Student: A tryptophan on one of the target's helices stands out at this site, next to a sheet rich in aromatic residues. The target is a domain of unknown function (DUF) from Lachnospiraceae, based on an E. rectale gene description.

Target sequence: MTAKLLEKHITDTIREWQVKIGYEGGTMKLYYPAESLRRSLSLDETEDLDAALAAFCKEVQLRFGTLAISAVKDRYCMEIPEEGCSYIERKIPVPELLQNLLQVITTPGNTMEQVRNCFSSYAEKMHTTVEENASEEHEMGHVFSFSDPSVDEYCYCVEENEFGLTYHRFSREDYEAL

Starting minibinder, 65 residues: MVPVDYPLDIEKLFEEFDDIFYIIVKKLNKDTYLLIFLAKKNGKIKVYEYIIDKNGKILSKKIRK

Tutor: Nothing here has been made or tested; the structures and binding effects are all predictions. Each design is compared with the reference, the best design so far.

Student: Binder Val4 pairs backbones with target Tyr31, Tyr22 touches target His138, Met140 and Phe170, and Val25 lies against target Trp17. What do V4Y, Y22F and V25W do?

Tutor: Predicted binding is reduced. The binder sits differently: Trp25 pairs with target Lys29, but Tyr4 has no lasting contact and Phe22 only grazes the target. The added bulk may disrupt the original fit.

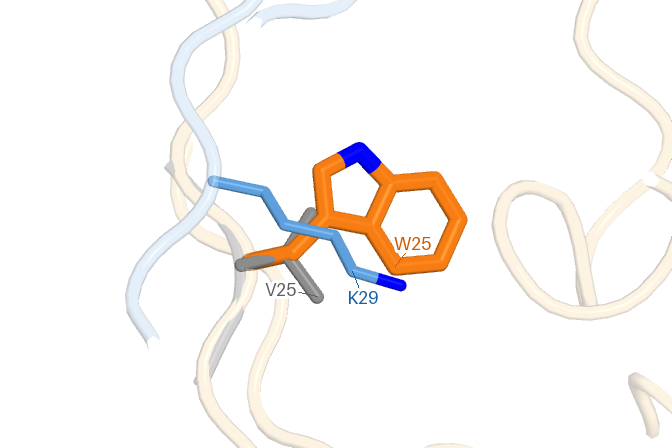
V25W near target Lys29, with the old side chain gray, the new one orange and the target blue. In every panel, a dashed line is a polar contact in that particular model; the text goes by what most predictions agree on, which may be fewer bonds.

Student: What about P3Y with I24Q? Loop residue Pro3 touches target Tyr32, Pro33, Ser36 and Asp174, while strand residue Ile24 meets target His168.

Tutor: The modelled interface improves, making this the reference. Tyr3 pairs backbones with target Tyr31 and rests against it and Arg75. Gln24 hydrogen-bonds to target Thr166 and the Tyr167 backbone. Unlike proline, tyrosine can donate a backbone hydrogen bond, which may help, but either mutation could be responsible.

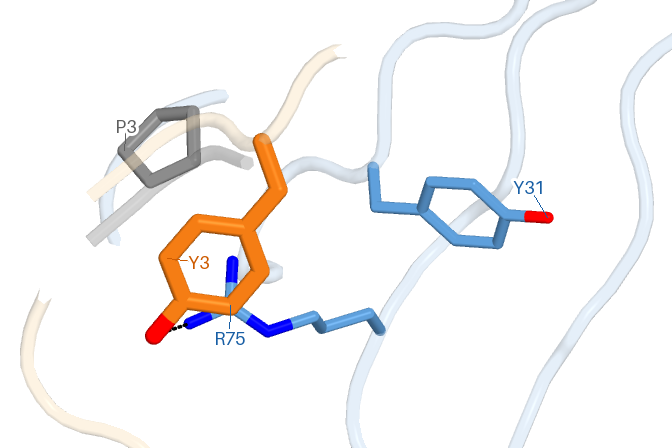
P3Y with target Tyr31 and Arg75.

Student: Binder Lys27 only brushes target Ile21. And K27R?

Tutor: Predicted binding is essentially unchanged. Arg27 hydrogen-bonds to that residue's backbone, apparently adding little, so lysine stays.

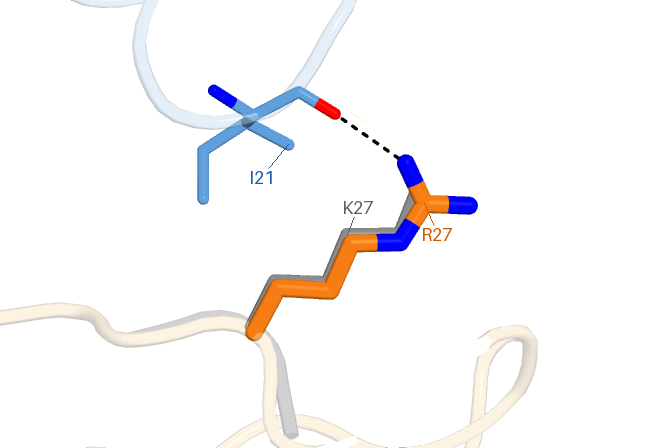
K27R beside target Ile21.

Student: Binder Val2 nestles against target His9, Leu30 and Tyr32, and Tyr22 against Met140 and Phe170. How do V2D and Y22S fare?

Tutor: This is expected to be a much weaker binder. Asp2 hydrogen-bonds to target Thr13 but approaches the like-charged Asp174, and Ser22 keeps only Phe170. Repulsion and lost nonpolar contact may both contribute.

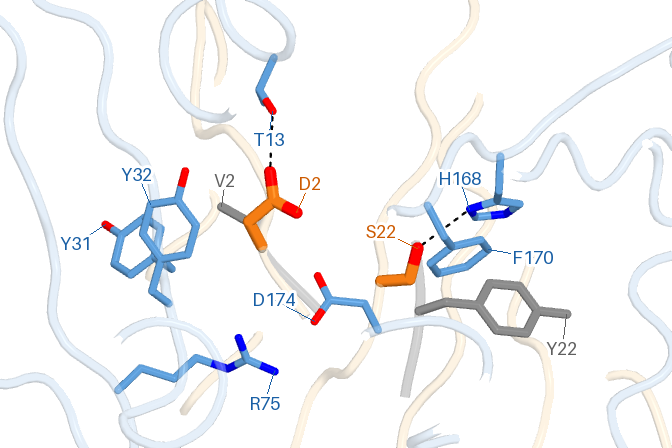
V2D and Y22S amid target residues including Thr13, Phe170 and Asp174.

Student: Suppose Val2 changes by V2R, along with I36T and E49Y. Binder Ile36 touches target Thr166, and Glu49 sits near the like-charged target Glu162.

Tutor: The modelled interface deteriorates. Tyr49 gains contacts with target Glu159 and Phe163, but Thr36 leaves Thr166. Arg2 hydrogen-bonds to target Thr13 and the Arg169 backbone while nearing that arginine's positive charge. Position 2 may dislike either charge, though neither is tested alone.

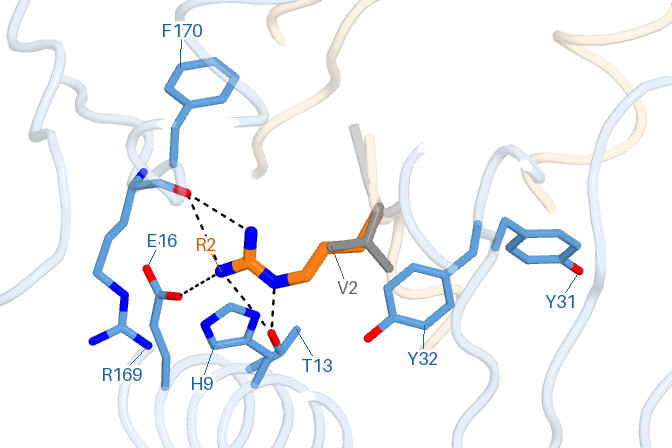
V2R with target residues including Thr13, Tyr32 and Arg169.

Student: What happens with D18E, where binder Asp18 hardly reaches target Lys73?

Tutor: It leaves predicted binding about the same and is not kept. The longer glutamate still only skims the lysine.

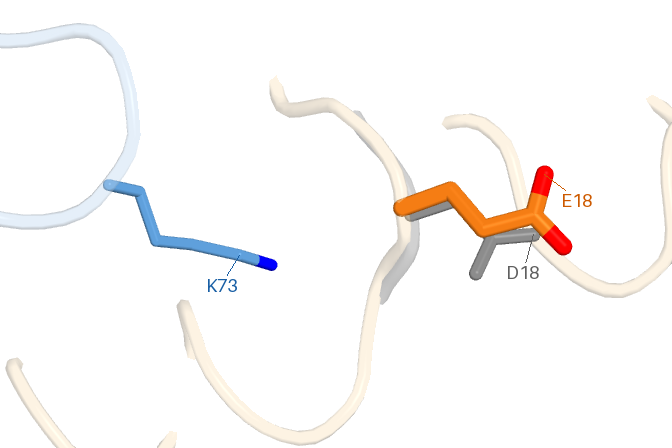
D18E near target Lys73.

Student: Take Q24Y with I36V. Binder Gln24 hydrogen-bonds to target Thr166 and Tyr167, and Ile36 leans on Thr166.

Tutor: The pair is predicted to destabilize the complex. Tyr24 retains only a contact with target His168, and Val36 loses Thr166. The ring may fit poorly, or valine may be too short.

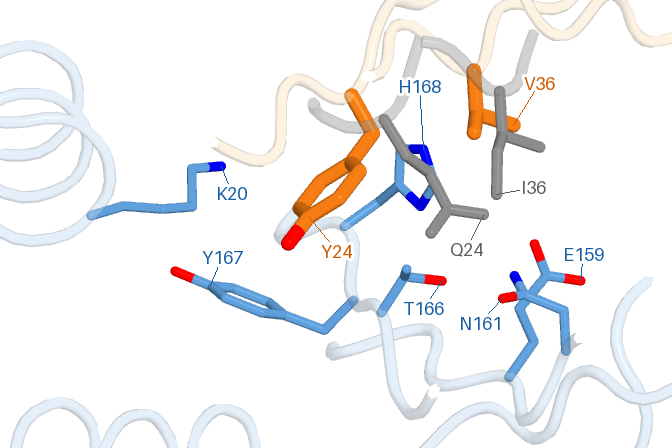
Q24Y and I36V near target Glu159, Thr166, Tyr167 and His168.

Student: What of V2L, Y6A and Y22A? Val2 and Tyr22 sit as before. Binder Tyr6 lies against target Trp17, Tyr23 and Met28, and hydrogen-bonds to the Glu24 and Gly25 backbones.

Tutor: Predicted binding is reduced. Leu2 slips from valine's niche, Ala6 keeps only target Met28, and Ala22 touches target His168 and Phe170. Lost reach at position 6 is one plausible cause.

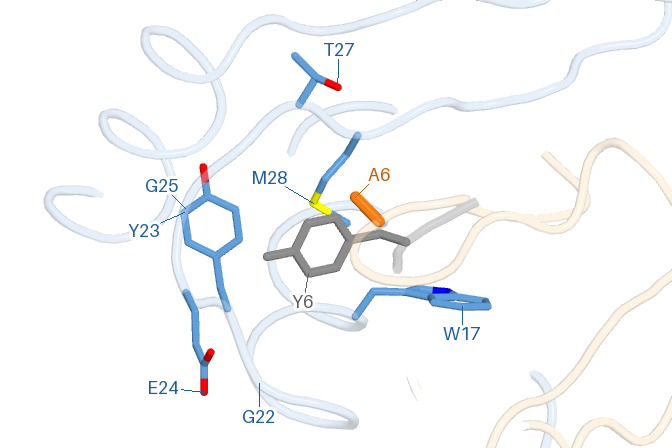
Y6A with target residues including Trp17, Tyr23, Gly25 and Met28.

Student: And E49A alone, given that binder Glu49 is close to target Glu162?

Tutor: A weaker binder is expected. Ala49 removes the like-charge pairing and touches target Phe163, so the contacts leave this result unexplained.

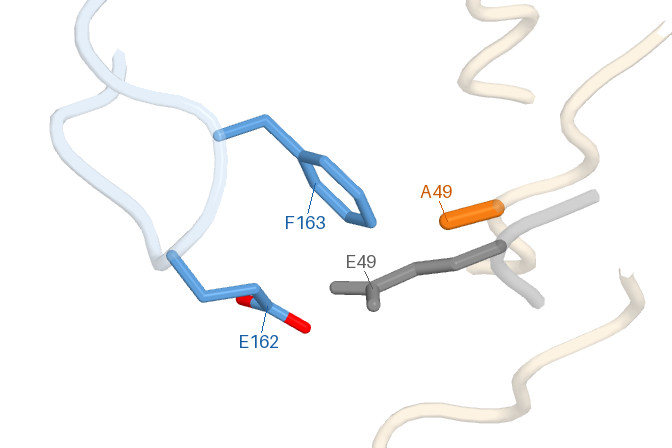
E49A with target Glu162 and Phe163.

Student: How about L8F, Y22I and Q24G? Binder Leu8 has no consistent partner, Tyr22 touches target Met140 and Phe170, and Gln24 bonds to target Thr166 and Tyr167.

Tutor: Predicted binding is improved, and this becomes the reference. The binder shifts: Phe8 meets target Ile21 and forms a backbone hydrogen bond to Tyr31, Ile22 rests on target His168, and Gly24 makes little contact. Glutamine's bonds are thus dispensable here. New nonpolar packing may compensate, but no single mutation can be credited.

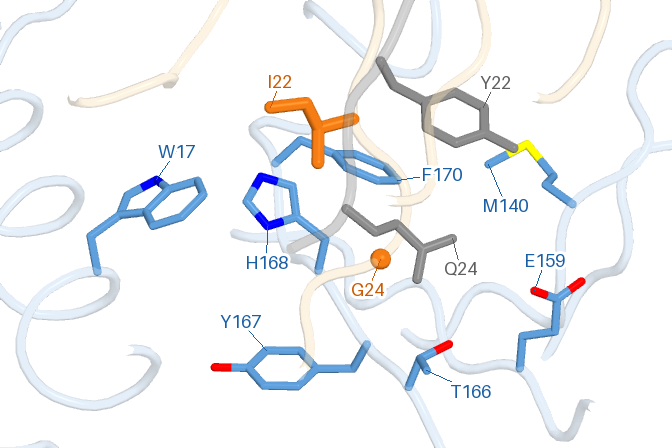
Y22I and Q24G near target Met140, Thr166, Tyr167, His168 and Phe170.

Student: Consider F14Y, K26D and L35A. Binder Phe14, on the helix, touches target Val72, Lys73 and Arg75. Lys26 hydrogen-bonds to the target's Phe163 and Leu165 backbones, and Leu35 has no regular partner.

Tutor: Predicted binding is roughly unchanged, so the reference stands. In a shifted pose, Tyr14 hydrogen-bonds to target Arg75, Asp26 forms a salt bridge with target Lys20, and Ala35 stays out of contact. New polar bonds may simply replace old ones.

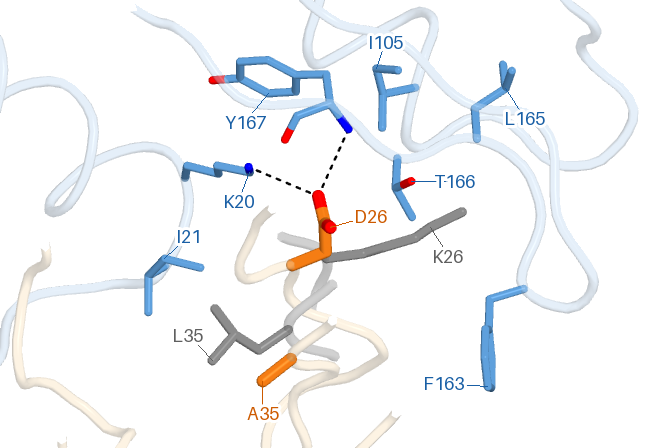
K26D and L35A with target residues including Lys20, Phe163 and Tyr167.

Student: In the current reference, binder Tyr6 rests on target Tyr31. What does Y6R do?

Tutor: It is predicted to stabilize the complex and is carried forward. The pose shifts, with Arg6 lying along target Tyr23 and Met28, bonding through its backbone to Trp17, and hydrogen-bonding to the Gly25 and Thr27 backbones. A long side chain tipped with hydrogen-bond donors probably suits this loop's carbonyls.

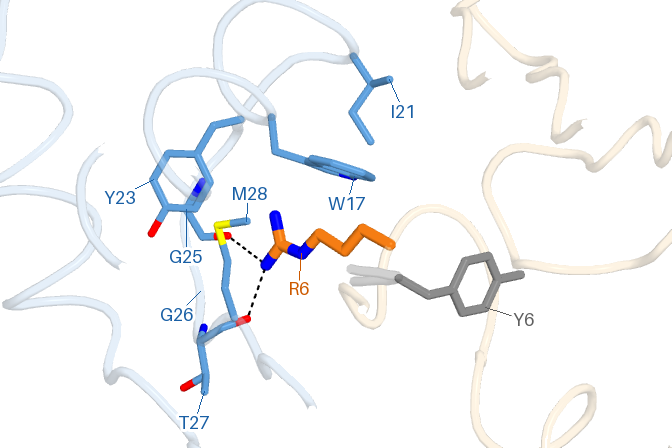
Y6R with target residues including Trp17, Tyr23, Gly25, Thr27 and Met28.

Student: Then R6A, at that same loop, with F21R? Binder Phe21 sits among target Met140, Phe170, Asp174 and Leu178.

Tutor: The modelled interface deteriorates sharply. Ala6 loses the loop bonds. Arg21 keeps target Met140 and Leu178 and bonds to the Asp174 backbone, but loses Phe170. Charge in this largely nonpolar patch probably compounds the loss at position 6.

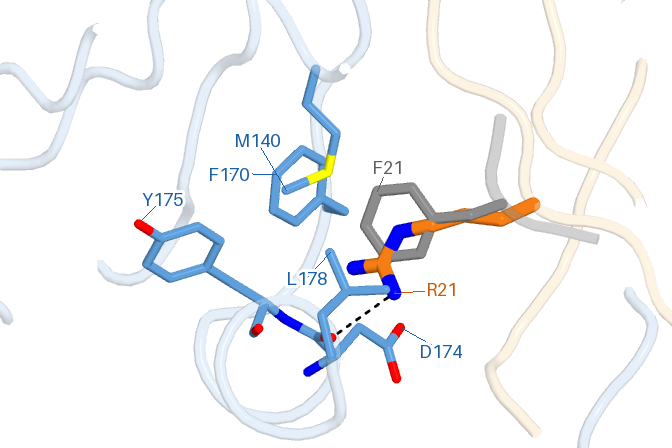
F21R among target Met140, Phe170, Asp174, Tyr175 and Leu178.

Student: On the binder's second strand, Leu34 touches target Phe163 and Ile36 touches Thr166. What follows from L34K and I36K?

Tutor: Predicted binding is greatly reduced. Lys34 still meets Phe163 and Lys36 forms salt bridges with target Glu139 and Glu159, but binder Val25 loses its backbone pairing with target Tyr167. The salt bridges probably cannot offset that and the loss of nonpolar side chains.

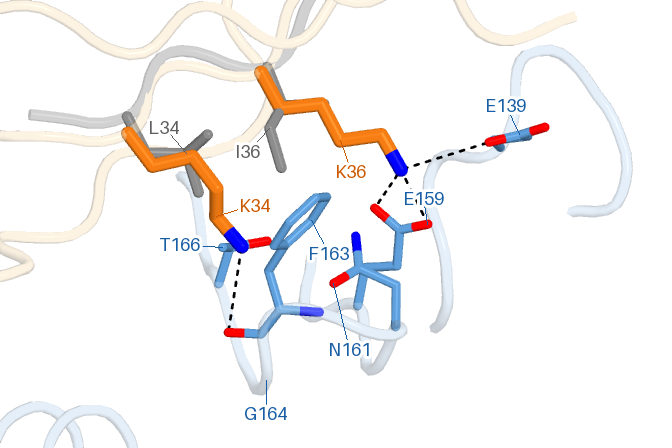
I36K and L34K near target Glu139, Glu159, Phe163 and Thr166.

Student: Binder Leu28 also touches target Phe163. What about L28V?

Tutor: Predicted binding hardly changes. Val28 loses the contact, suggesting that it is peripheral, and leucine stays.

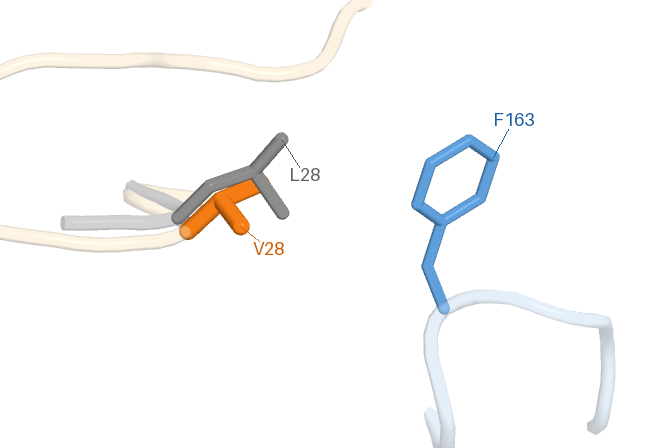
L28V near target Phe163.

Student: Which design is best overall, and what does this target want?

Tutor: The best carries P3Y, Y6R, L8F, Y22I and I24G. It is expected to bind far better than the start, with a confidently modelled interface.

Final sequence: MVYVDRPFDIEKLFEEFDDIFIIGVKKLNKDTYLLIFLAKKNGKIKVYEYIIDKNGKILSKKIRK

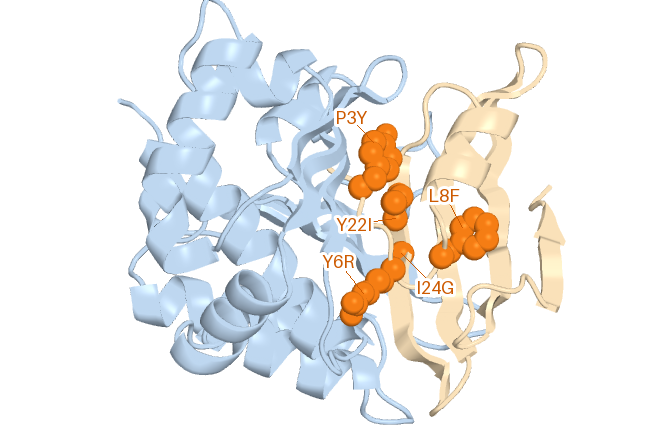
The final complex, with the target pale blue, the binder pale orange and mutated side chains as orange spheres.

Tutor: The predictions favor backbone pairing, with binder Tyr3 and Asp5 along target Tyr31 and Lys29, and binder Val25 along target Tyr167. Arginine at position 6, reaching the loop beyond target Trp17, is the only gain isolated to one mutation.

Around these, the models favor nonpolar side chains: compact Val2 against target Leu30 and Tyr32, aromatic Phe21 against Met140 and Phe170, Ile22 against His168, Leu34 against Phe163 and Ile36 against Thr166. Position 24 tolerates glycine. These preferences are less certain because they come from combined mutations.

The predictions argue against charge at binder positions 2, 21, 34 and 36, alanine at 6, and replacing Glu49 just because it neighbors another acid. An extra hydrogen bond or salt bridge does not by itself ensure better predicted binding.